# Sequence variants of a minibinder against a bacterial response regulator

The target is a bacterial response regulator.

Target sequence: MKILIVEDEALLAMELESEVEEAGHEIVGVAAESKQALSLIEKSSPQFAFVDIQLLDGPTGIDVGRHLASRSIPYVFVSGNLKRIPEDFAGALGAIEKPYTMNGLQNALEFIDTIVNGEHQSVTAPPSLVLSPRLLAALSA

Starting minibinder sequence: HLTKEEQLQEVIEKLEQLKEMTELFPKNVEENMKELLDMMESGEPKEDVKAKAEYIVDLIEQVTALAAKRLRKILQEYEAIQ

The two are predicted to dock like this:
């Protein structure tokens, strides 16, 4: 998959880049602010995104997420506080809570790849990924 | 099978991404240093001040190590094209 990372902490962004590349996916870019993220979405046409709620320009990750959803681009939030996520998850597939382990991130990425590119009816979400109500309902049908 | 020109473009893109991270990193350190300074000035508990300082040390050490490792790998890929 072509993956966008929206994260304002360099260490976390670099760790995400490493895990994405190790899983055999392509990084189209890293954005630390909402304007940069929106530009990369337009220029790179990502197939998936990791989106932090808190960015250099404020808690603008929710707005980035709604823009991704408006373009039918699947994404997950990465957040230190899942309570900041709107009840509708802003159209996200789910969320990963910080701090996360590398194993937990790997398991989440494998699940996401299956959902985006394959059948999702017989797949069990890992503990590291909190599913949106919409996706949970879809997997239960 | 990528051409040599396409392989070089991929290496350049990796270096550009790494450069962006090295520009972001000082901002992260600055923000955390401001927070540490504010904590000391406001009289936060010594344990919290120590934990923040240790976090900043860990941040610096890990990003520097990761950046150096990635640059060495990028150079190896560049040399393999030549």
């Amino acid at each position: 998959m072509k993956i966008l990372i929206v994260e304002d902490e360099a260490l976390l962004a670099m760790e995400l880049e490493s895990e994405v590349e190790e899983a055999g996916h392509e990084i189209v870019g890293v954005a630390a602010e909402s304007k940069q993220a929106l530009s990369l979405i337009e220029k790179s046409s990502p197939q998936f995104a990791f989106v932090d709620i808190q960015l250099l320009d404020g808690p603008t990750g929710i707005d980035v997420g709604r823009h991704l959803a408006s373009r039918s681009i699947p994404y997950v939030f990465v957040s230190g506080n899942l309570k900041r996520i709107p009840e509708d998850f802003a159209g996200a597939l789910g969320a990963i809570e910080k701090p996360y382990t590398m194993n937990g991130l790997q398991n989440a990425l494998e699940f996401i790849d299956t959902i985006v590119n394959g059948e999702h009816q017989s797949v069990t979400a890992p503990p590291s990924l909190v599913l949106s109500p919409r996706l949970l309902a879809a997997l239960s049908a | 099978h990528l051409t040599k020109e396409e392989q070089l473009q991929e290496v350049i893109e990796k270096l550009e991404q790494l450069k962006e991270m090295t520009e972001l990193f000082p901002k992260n350190v600055e923000e955390n240093m401001k927070e540490l300074l504010d904590m000391m000035e406001s009289g936060e508990p010594k344990e919290d001040v120590k934990a923040k300082a240790e976090y900043i040390v860990d941040l610096i050490e890990q990003v520097t190590a990761l950046a150096a490792k990635r640059l060495r790998k990028i150079l190896q890929e560049y040399e393999a094209i030549q």

All structures and mutational effects described here are computational predictions, and none has been measured.

## Trial 1. M21→Q, Q62→R and R70→F

Introducing M21→Q, Q62→R and R70→F into the starting binder is predicted to be deleterious. Position 21 lies in binder helix 1, and positions 62 and 70 in helix 2. Neither sequence is placed reliably on the target, so contacts cannot explain the loss. The starting design remains the parent sequence, the best so far and the basis for the next variant.

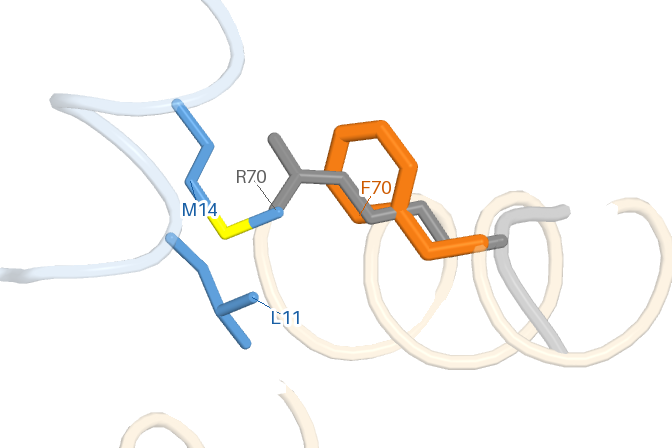
Binder R70→F near target L11 and M14, with the old binder overlaid on the new pose, the old side chain in gray, the new one in orange and target residues in blue. Each close-up shows one of several predicted models, with close polar atoms joined by dashes; the description keeps to bonds found in a majority of the models.

## Trial 2. Q17→A

Q17→A, in binder helix 1, gives a predicted loss. A polar amide side chain shrinks to a methyl group, but the binding mode is uncertain both before and after, and no particular interaction can be blamed. The mutation is dropped.

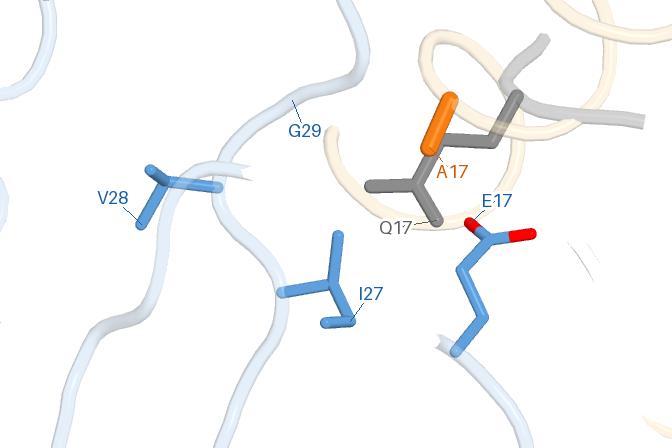
Binder Q17→A with target E17, I27, V28 and G29.

## Trial 3. F25→Y, A67→I and R70→E

The predicted effect of F25→Y, A67→I and R70→E is negative. Binder helix 1 acquires a hydroxyl group, while helix 2 takes on extra bulk and a charge reversal. Without a dependable model of either complex, the cause is unresolved, and the parent sequence stands.

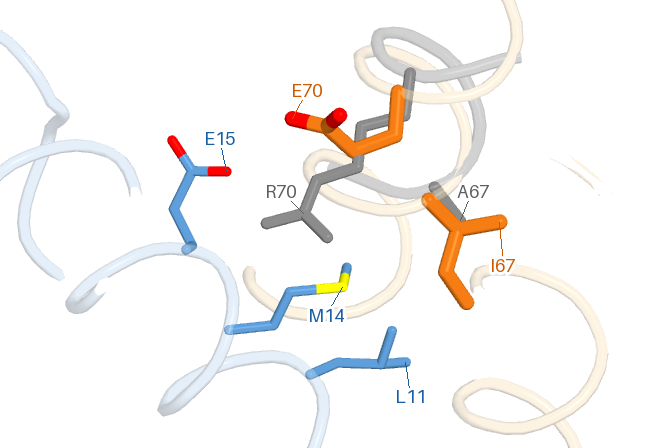
Binder R70→E and A67→I near target L11, M14 and E15, with the old binder overlaid on the new pose.

## Trial 4. L24→K, E31→I and V63→I

Predicted binding is weaker with L24→K, E31→I and V63→I. Binder helix 1 gains a charge at one site and loses one at another, and a hydrophobic residue in helix 2 grows slightly. The binder's placement is again too uncertain to interpret, and none of the three is kept.

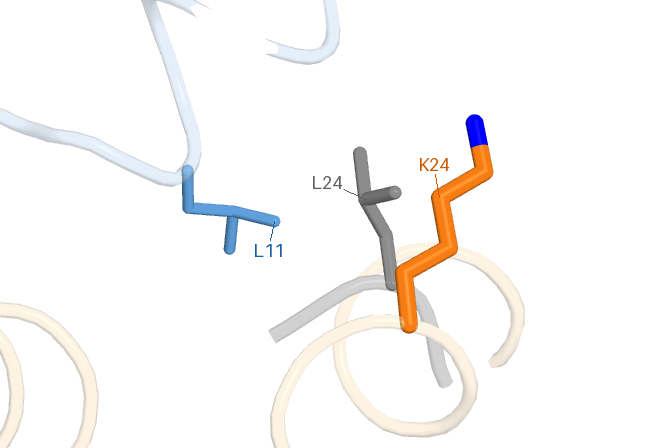
Binder L24→K near target L11, with the old binder superimposed on the new pose.

## Trial 5. L24→G

L24→G is predicted to be deleterious and is discarded. Glycine removes a hydrophobic side chain from binder helix 1 and generally destabilizes helices. Either effect could contribute, although there are no trustworthy contacts to distinguish them.

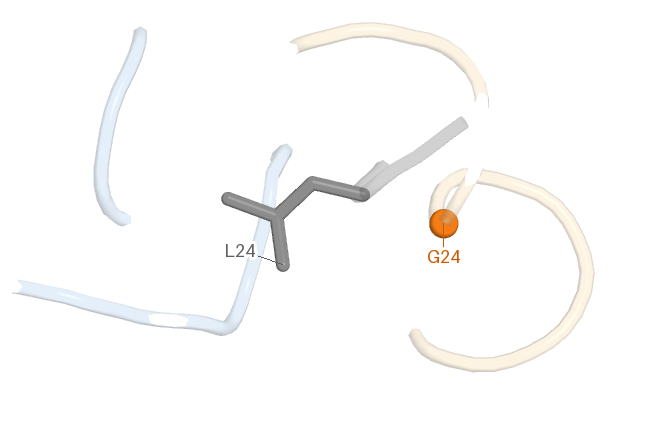
Binder L24→G, with the old binder overlaid on the new pose and no target residue near enough to be drawn.

## Trial 6. Q17→H, E20→D and F25→L

Together, Q17→H, E20→D and F25→L in helix 1 produce a large predicted gain. The binder now adopts a well-defined position on the target. Its H17 forms a hydrogen bond with target E17 and rests against target V30, whereas D20 makes no persistent contact and L25 only grazes target A10.

Histidine plausibly suits this site because its ring can both donate a hydrogen bond to a carboxylate and lie against a nonpolar side chain. The mutations arrive together, however, so the gain cannot be assigned to any one. All three enter the parent sequence.

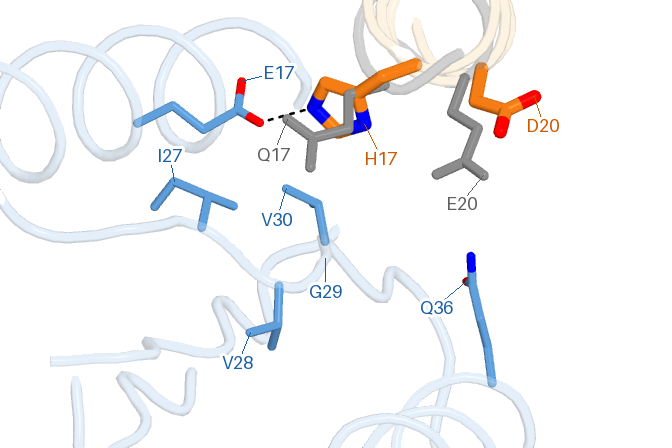
Binder Q17→H and E20→D with target residues including E17, V30 and Q36.

## Trial 7. K27→H

K27→H, in binder helix 1, is predicted to be neutral. Lysine and histidine each make only marginal contact with target L56, consistent with a peripheral position where this exchange matters little. The parent sequence keeps K27.

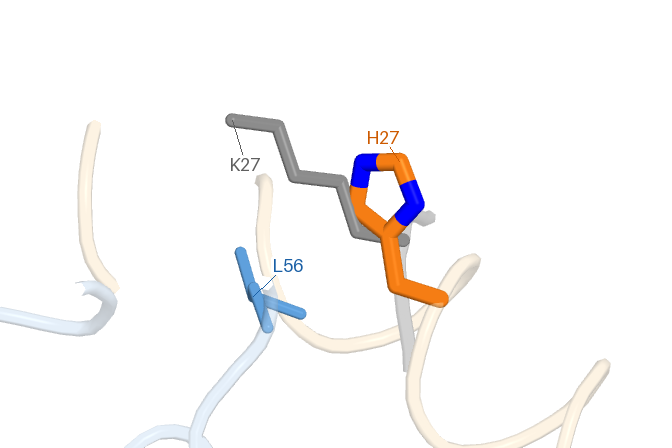
Binder K27→H beside target L56.

## Trial 8. L25→E, V63→A and R70→K

A large predicted loss follows L25→E, V63→A and R70→K, and the variant no longer docks reliably. In the parent sequence, L25 brushes target A10, and V63 sits against target A10 and L11. Binder R70 lies along target M14, hydrogen bonds to its backbone and to target S18, and forms a salt bridge with target E17.

Each mutation has a plausible cost. Glutamate brings charge toward a nonpolar surface, alanine covers less of that surface than valine, and lysine offers fewer hydrogen-bond donors than arginine. Their contributions cannot be separated, and all are rejected.

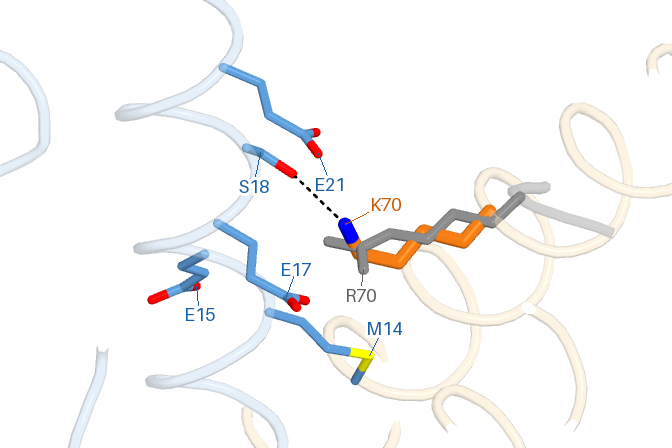
Binder R70→K with target residues including M14, E17 and S18.

## Trial 9. E31→R

E31→R is predicted to be beneficial. The original glutamate in binder helix 1 has no stable partner on the target, whereas arginine forms salt bridges with both D8 and E9 in a target loop. Because this is a single mutation, the gain belongs to position 31, probably through replacing a like charge with a complementary one beside the acidic pair. R31 is carried forward.

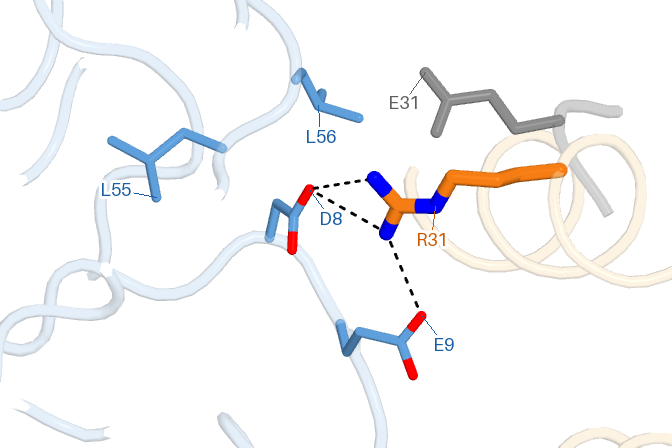
Binder E31→R with target D8, E9, L55 and L56.

## Trial 10. L24→E, L37→R and E61→V

With L24→E, L37→R and E61→V, predicted binding is much weaker and the binding mode becomes uncertain. In the parent sequence, L24 packs against target A10 and A32, while L37 and E61 make no lasting target contact. A carboxylate at the hydrophobic contact is therefore the likeliest cause, although the other mutations could disturb the binder's own fold. The parent sequence is unchanged.

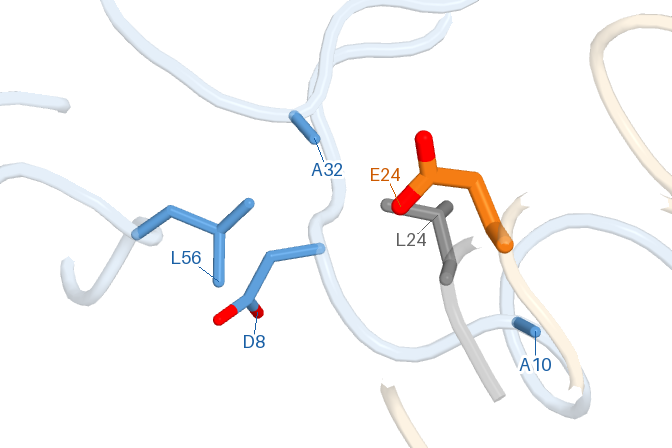
Binder L24→E with target D8, A10, A32 and L56.

## Trial 11. K27→I, V63→Y and R70→M

The combination of K27→I, V63→Y and R70→M is predicted to be strongly deleterious and is not retained. Beforehand, binder K27 contacts target L56, V63 covers target A10 and L11, and R70 engages target M14 and E17. Afterward, no reliable complex is obtained. Methionine cannot reproduce arginine's salt bridge or its hydrogen bond to the backbone, and tyrosine may bring a hydroxyl into nonpolar surroundings, but neither explanation is tested alone.

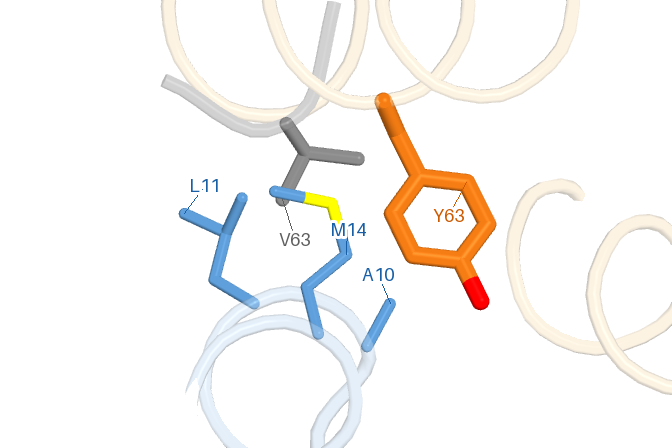
Binder V63→Y with target A10, L11 and M14.

## Trial 12. L25→F, Q62→R and V63→F

For L25→F, Q62→R and V63→F, the predicted effect is positive. Binder F25, which restores the starting residue, reaches target A10, whereas L25 has no consistent contact in the parent sequence. R62 preserves glutamine's packing against target L11 and adds a salt bridge with target E15. F63 keeps valine's contacts with target A10 and L11 and extends to M14.

Nearby, binder M21 shifts from target A13 to A10, L24 gains contact with target L56, and binder Y55 loses a hydrogen bond to target E9. Fuller hydrophobic coverage and the added charge pair probably outweigh the lost contacts, though no single mutation can be credited. This variant becomes the parent sequence.

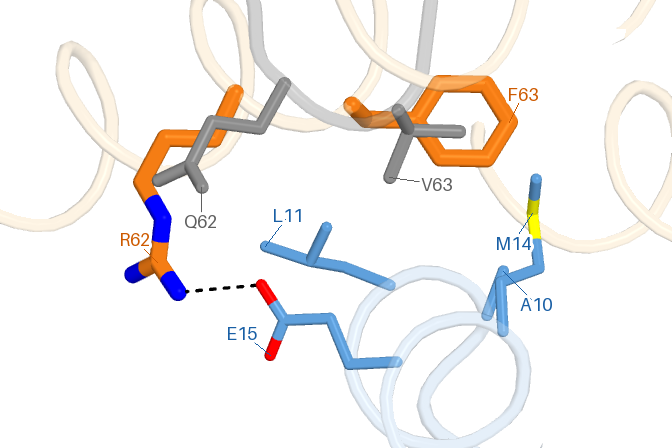
Binder V63→F and Q62→R with target A10, L11, M14 and E15.

## Trial 13. E47→A, R70→F and E79→L

E47→A, R70→F and E79→L, all in binder helix 2, cause a large predicted loss. Positions 47 and 79 have no sustained target contact in either sequence. F70 still lies against target M14, but it loses the salt bridge to target E17 and the hydrogen bonds to S18 and the M14 backbone. This suggests that packing alone is insufficient at position 70, although indirect effects of the other mutations remain possible. The variant is set aside.

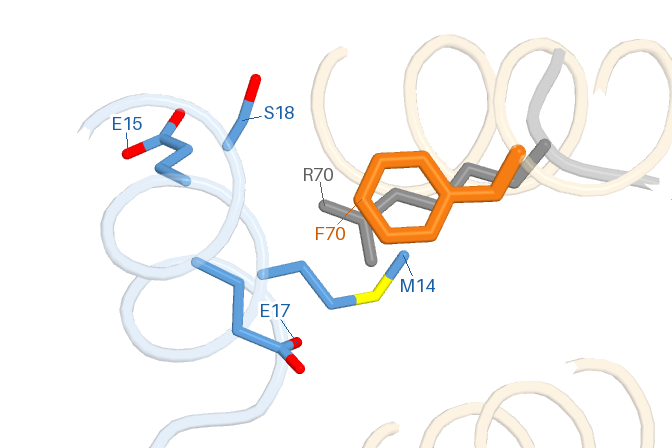
Binder R70→F with target M14, E15, E17 and S18.

## Trial 14. M21→S, L59→E and K73→R

Predicted binding is far weaker after M21→S, L59→E and K73→R. Binder S21 retains methionine's contact with target M14 but no longer reaches A10. Like the leucine it replaces, E59 touches target L11, but it puts a negative charge close to target E9. Neither residue at position 73 engages the target consistently.

The interface also rearranges. Binder H17 loses its packing against target E17 and V30, and L24 exchanges target A32 for D8, while binder L18 and L66 pick up target M14 and E15, respectively. Reduced hydrophobic coverage and charge repulsion may both contribute. The parent sequence is retained.

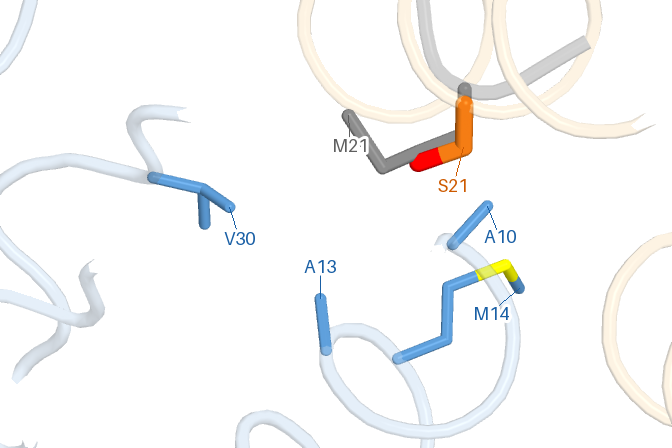
Binder M21→S with target A10, A13, M14 and V30.

## Trial 15. M21→S, T22→F and R70→L

M21→S, T22→F and R70→L have a negative predicted effect and are not carried forward. Binder S21 again keeps target M14 and loses A10, and position 22 has no regular contact before or after. L70 preserves packing against target M14 but none of arginine's polar interactions. Elsewhere, binder H17 loses target V30 and F63 loses target L11, while L24 and L66 gain target D8 and E15, respectively.

The loss is smaller than in trials 13 and 14, even though positions 21 and 70 both change. The contacts do not account for that difference.

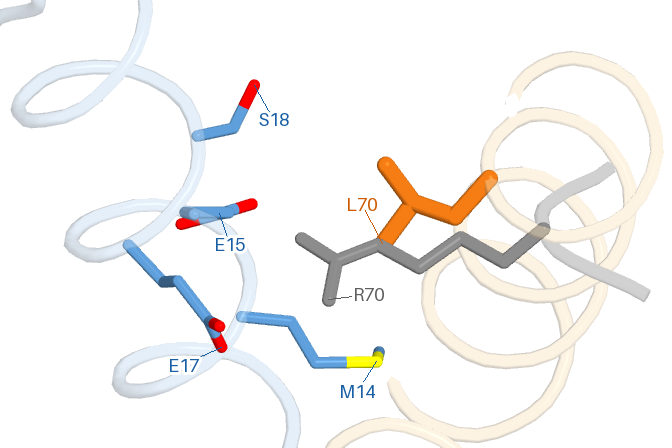
Binder R70→L with target M14, E15, E17 and S18.

## Trial 16. M21→V, L24→K and F25→W

Combining M21→V, L24→K and F25→W gives a large predicted loss, with no dependable placement on the target. All three original residues converge on target A10, with M21 also contacting target M14, and L24 target A32 and L56. Shortening one side chain, charging another and enlarging the third probably disrupts this hydrophobic cluster. None of the mutations is adopted.

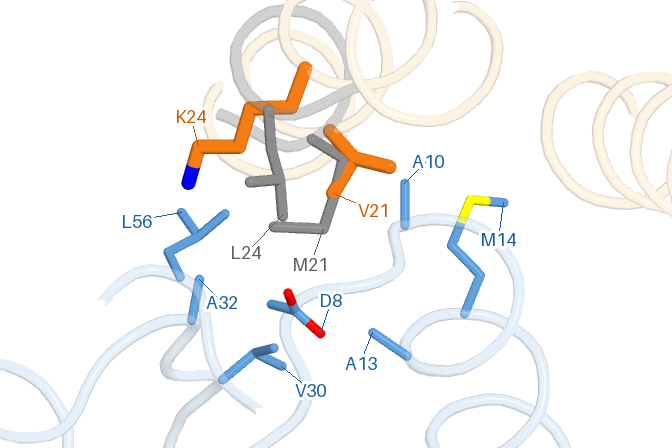
Binder M21→V and L24→K with target residues including A10, M14, A32 and L56.

## Trial 17. L18→K, L24→Q and K27→T

The predicted effect of L18→K, L24→Q and K27→T is strongly negative, and the complex becomes poorly defined. In the parent sequence, L18 and K27 only skim target M14 and L56, respectively, whereas L24 is seated against target A10, A32 and L56. A polar amide at position 24 is a reasonable suspect, although lysine at binder position 18 could also impair helix packing. The parent sequence stays in place.

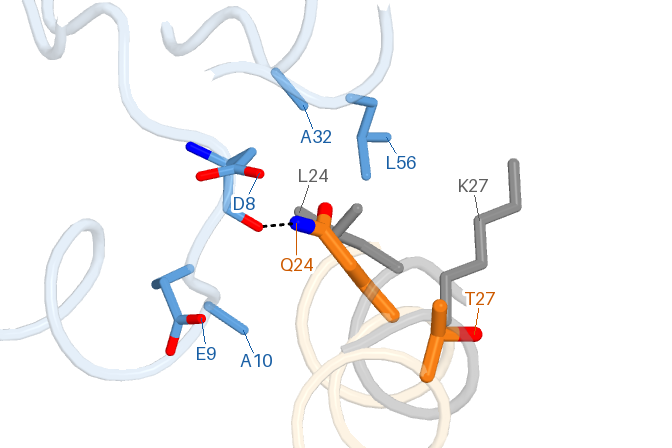
Binder L24→Q and K27→T with target D8, E9, A10, A32 and L56.

## Trial 18. L24→K

On its own, L24→K is predicted to be strongly deleterious. Lysine keeps the contact with target A32 but loses A10 and L56, and it forms no compensating salt bridge. This isolates binder position 24 and suggests that the site needs a hydrophobic side chain, in agreement with the losses in every variant carrying glycine, glutamate, glutamine or lysine there. L24 is kept.

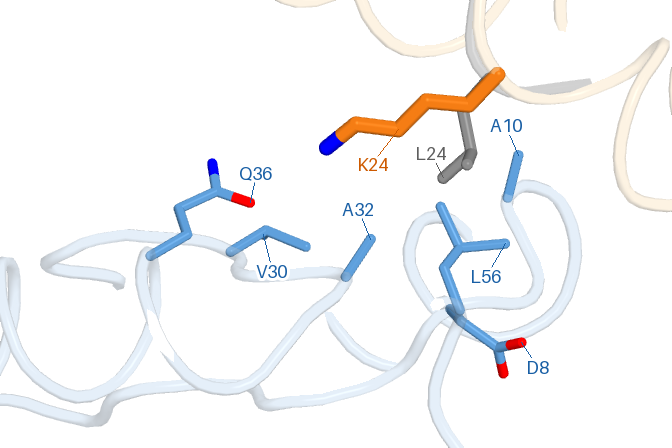
Binder L24→K with target residues including D8, A10, A32 and L56.

## Final design and predicted preferences of the target

The best design overall is the variant from trial 12. It differs from the start by Q17→H, E20→D, E31→R, Q62→R and V63→F, and it shows a large predicted gain with a confidently modelled interface.

Final sequence: HLTKEEQLQEVIEKLEHLKDMTELFPKNVERNMKELLDMMESGEPKEDVKAKAEYIVDLIERFTALAAKRLRKILQEYEAIQ

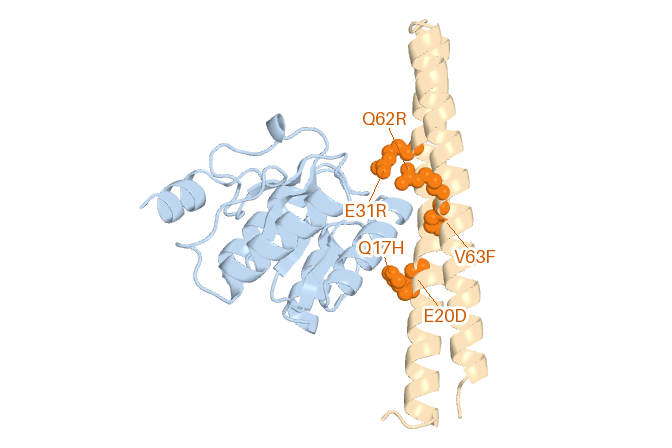
The final complex, with the target in pale blue, the binder in pale orange and side chains that differ from the start as orange spheres.

The predictions favor a hydrophobic binder face covering target A10, L11 and M14 and extending to A32 and L56. Helix 1 supplies M21, L24 and F25, and helix 2 supplies L59, F63 and L66. Leucine at position 24 has the most direct support, while the phenylalanines are supported only as part of a combination.

Around this core, the predictions favor cationic and hydrogen-bonding side chains facing the target's acidic residues. Binder R31 pairs with target D8 and E9, R62 with target E15, and R70 with target E17, S18 and the M14 backbone. Of these arginines, only R31 is tested alone. Binder H17 contacts target E17 and V30, and binder N28, which is never varied, hydrogen bonds to the backbone of target D8 and A10.

The predictions disfavor charged or polar residues at binder position 24. On the less direct evidence of combined mutations, they also disfavor shortening M21, placing acidic residues at positions 25 or 59, and replacing R70, even with a side chain that preserves its hydrophobic contact.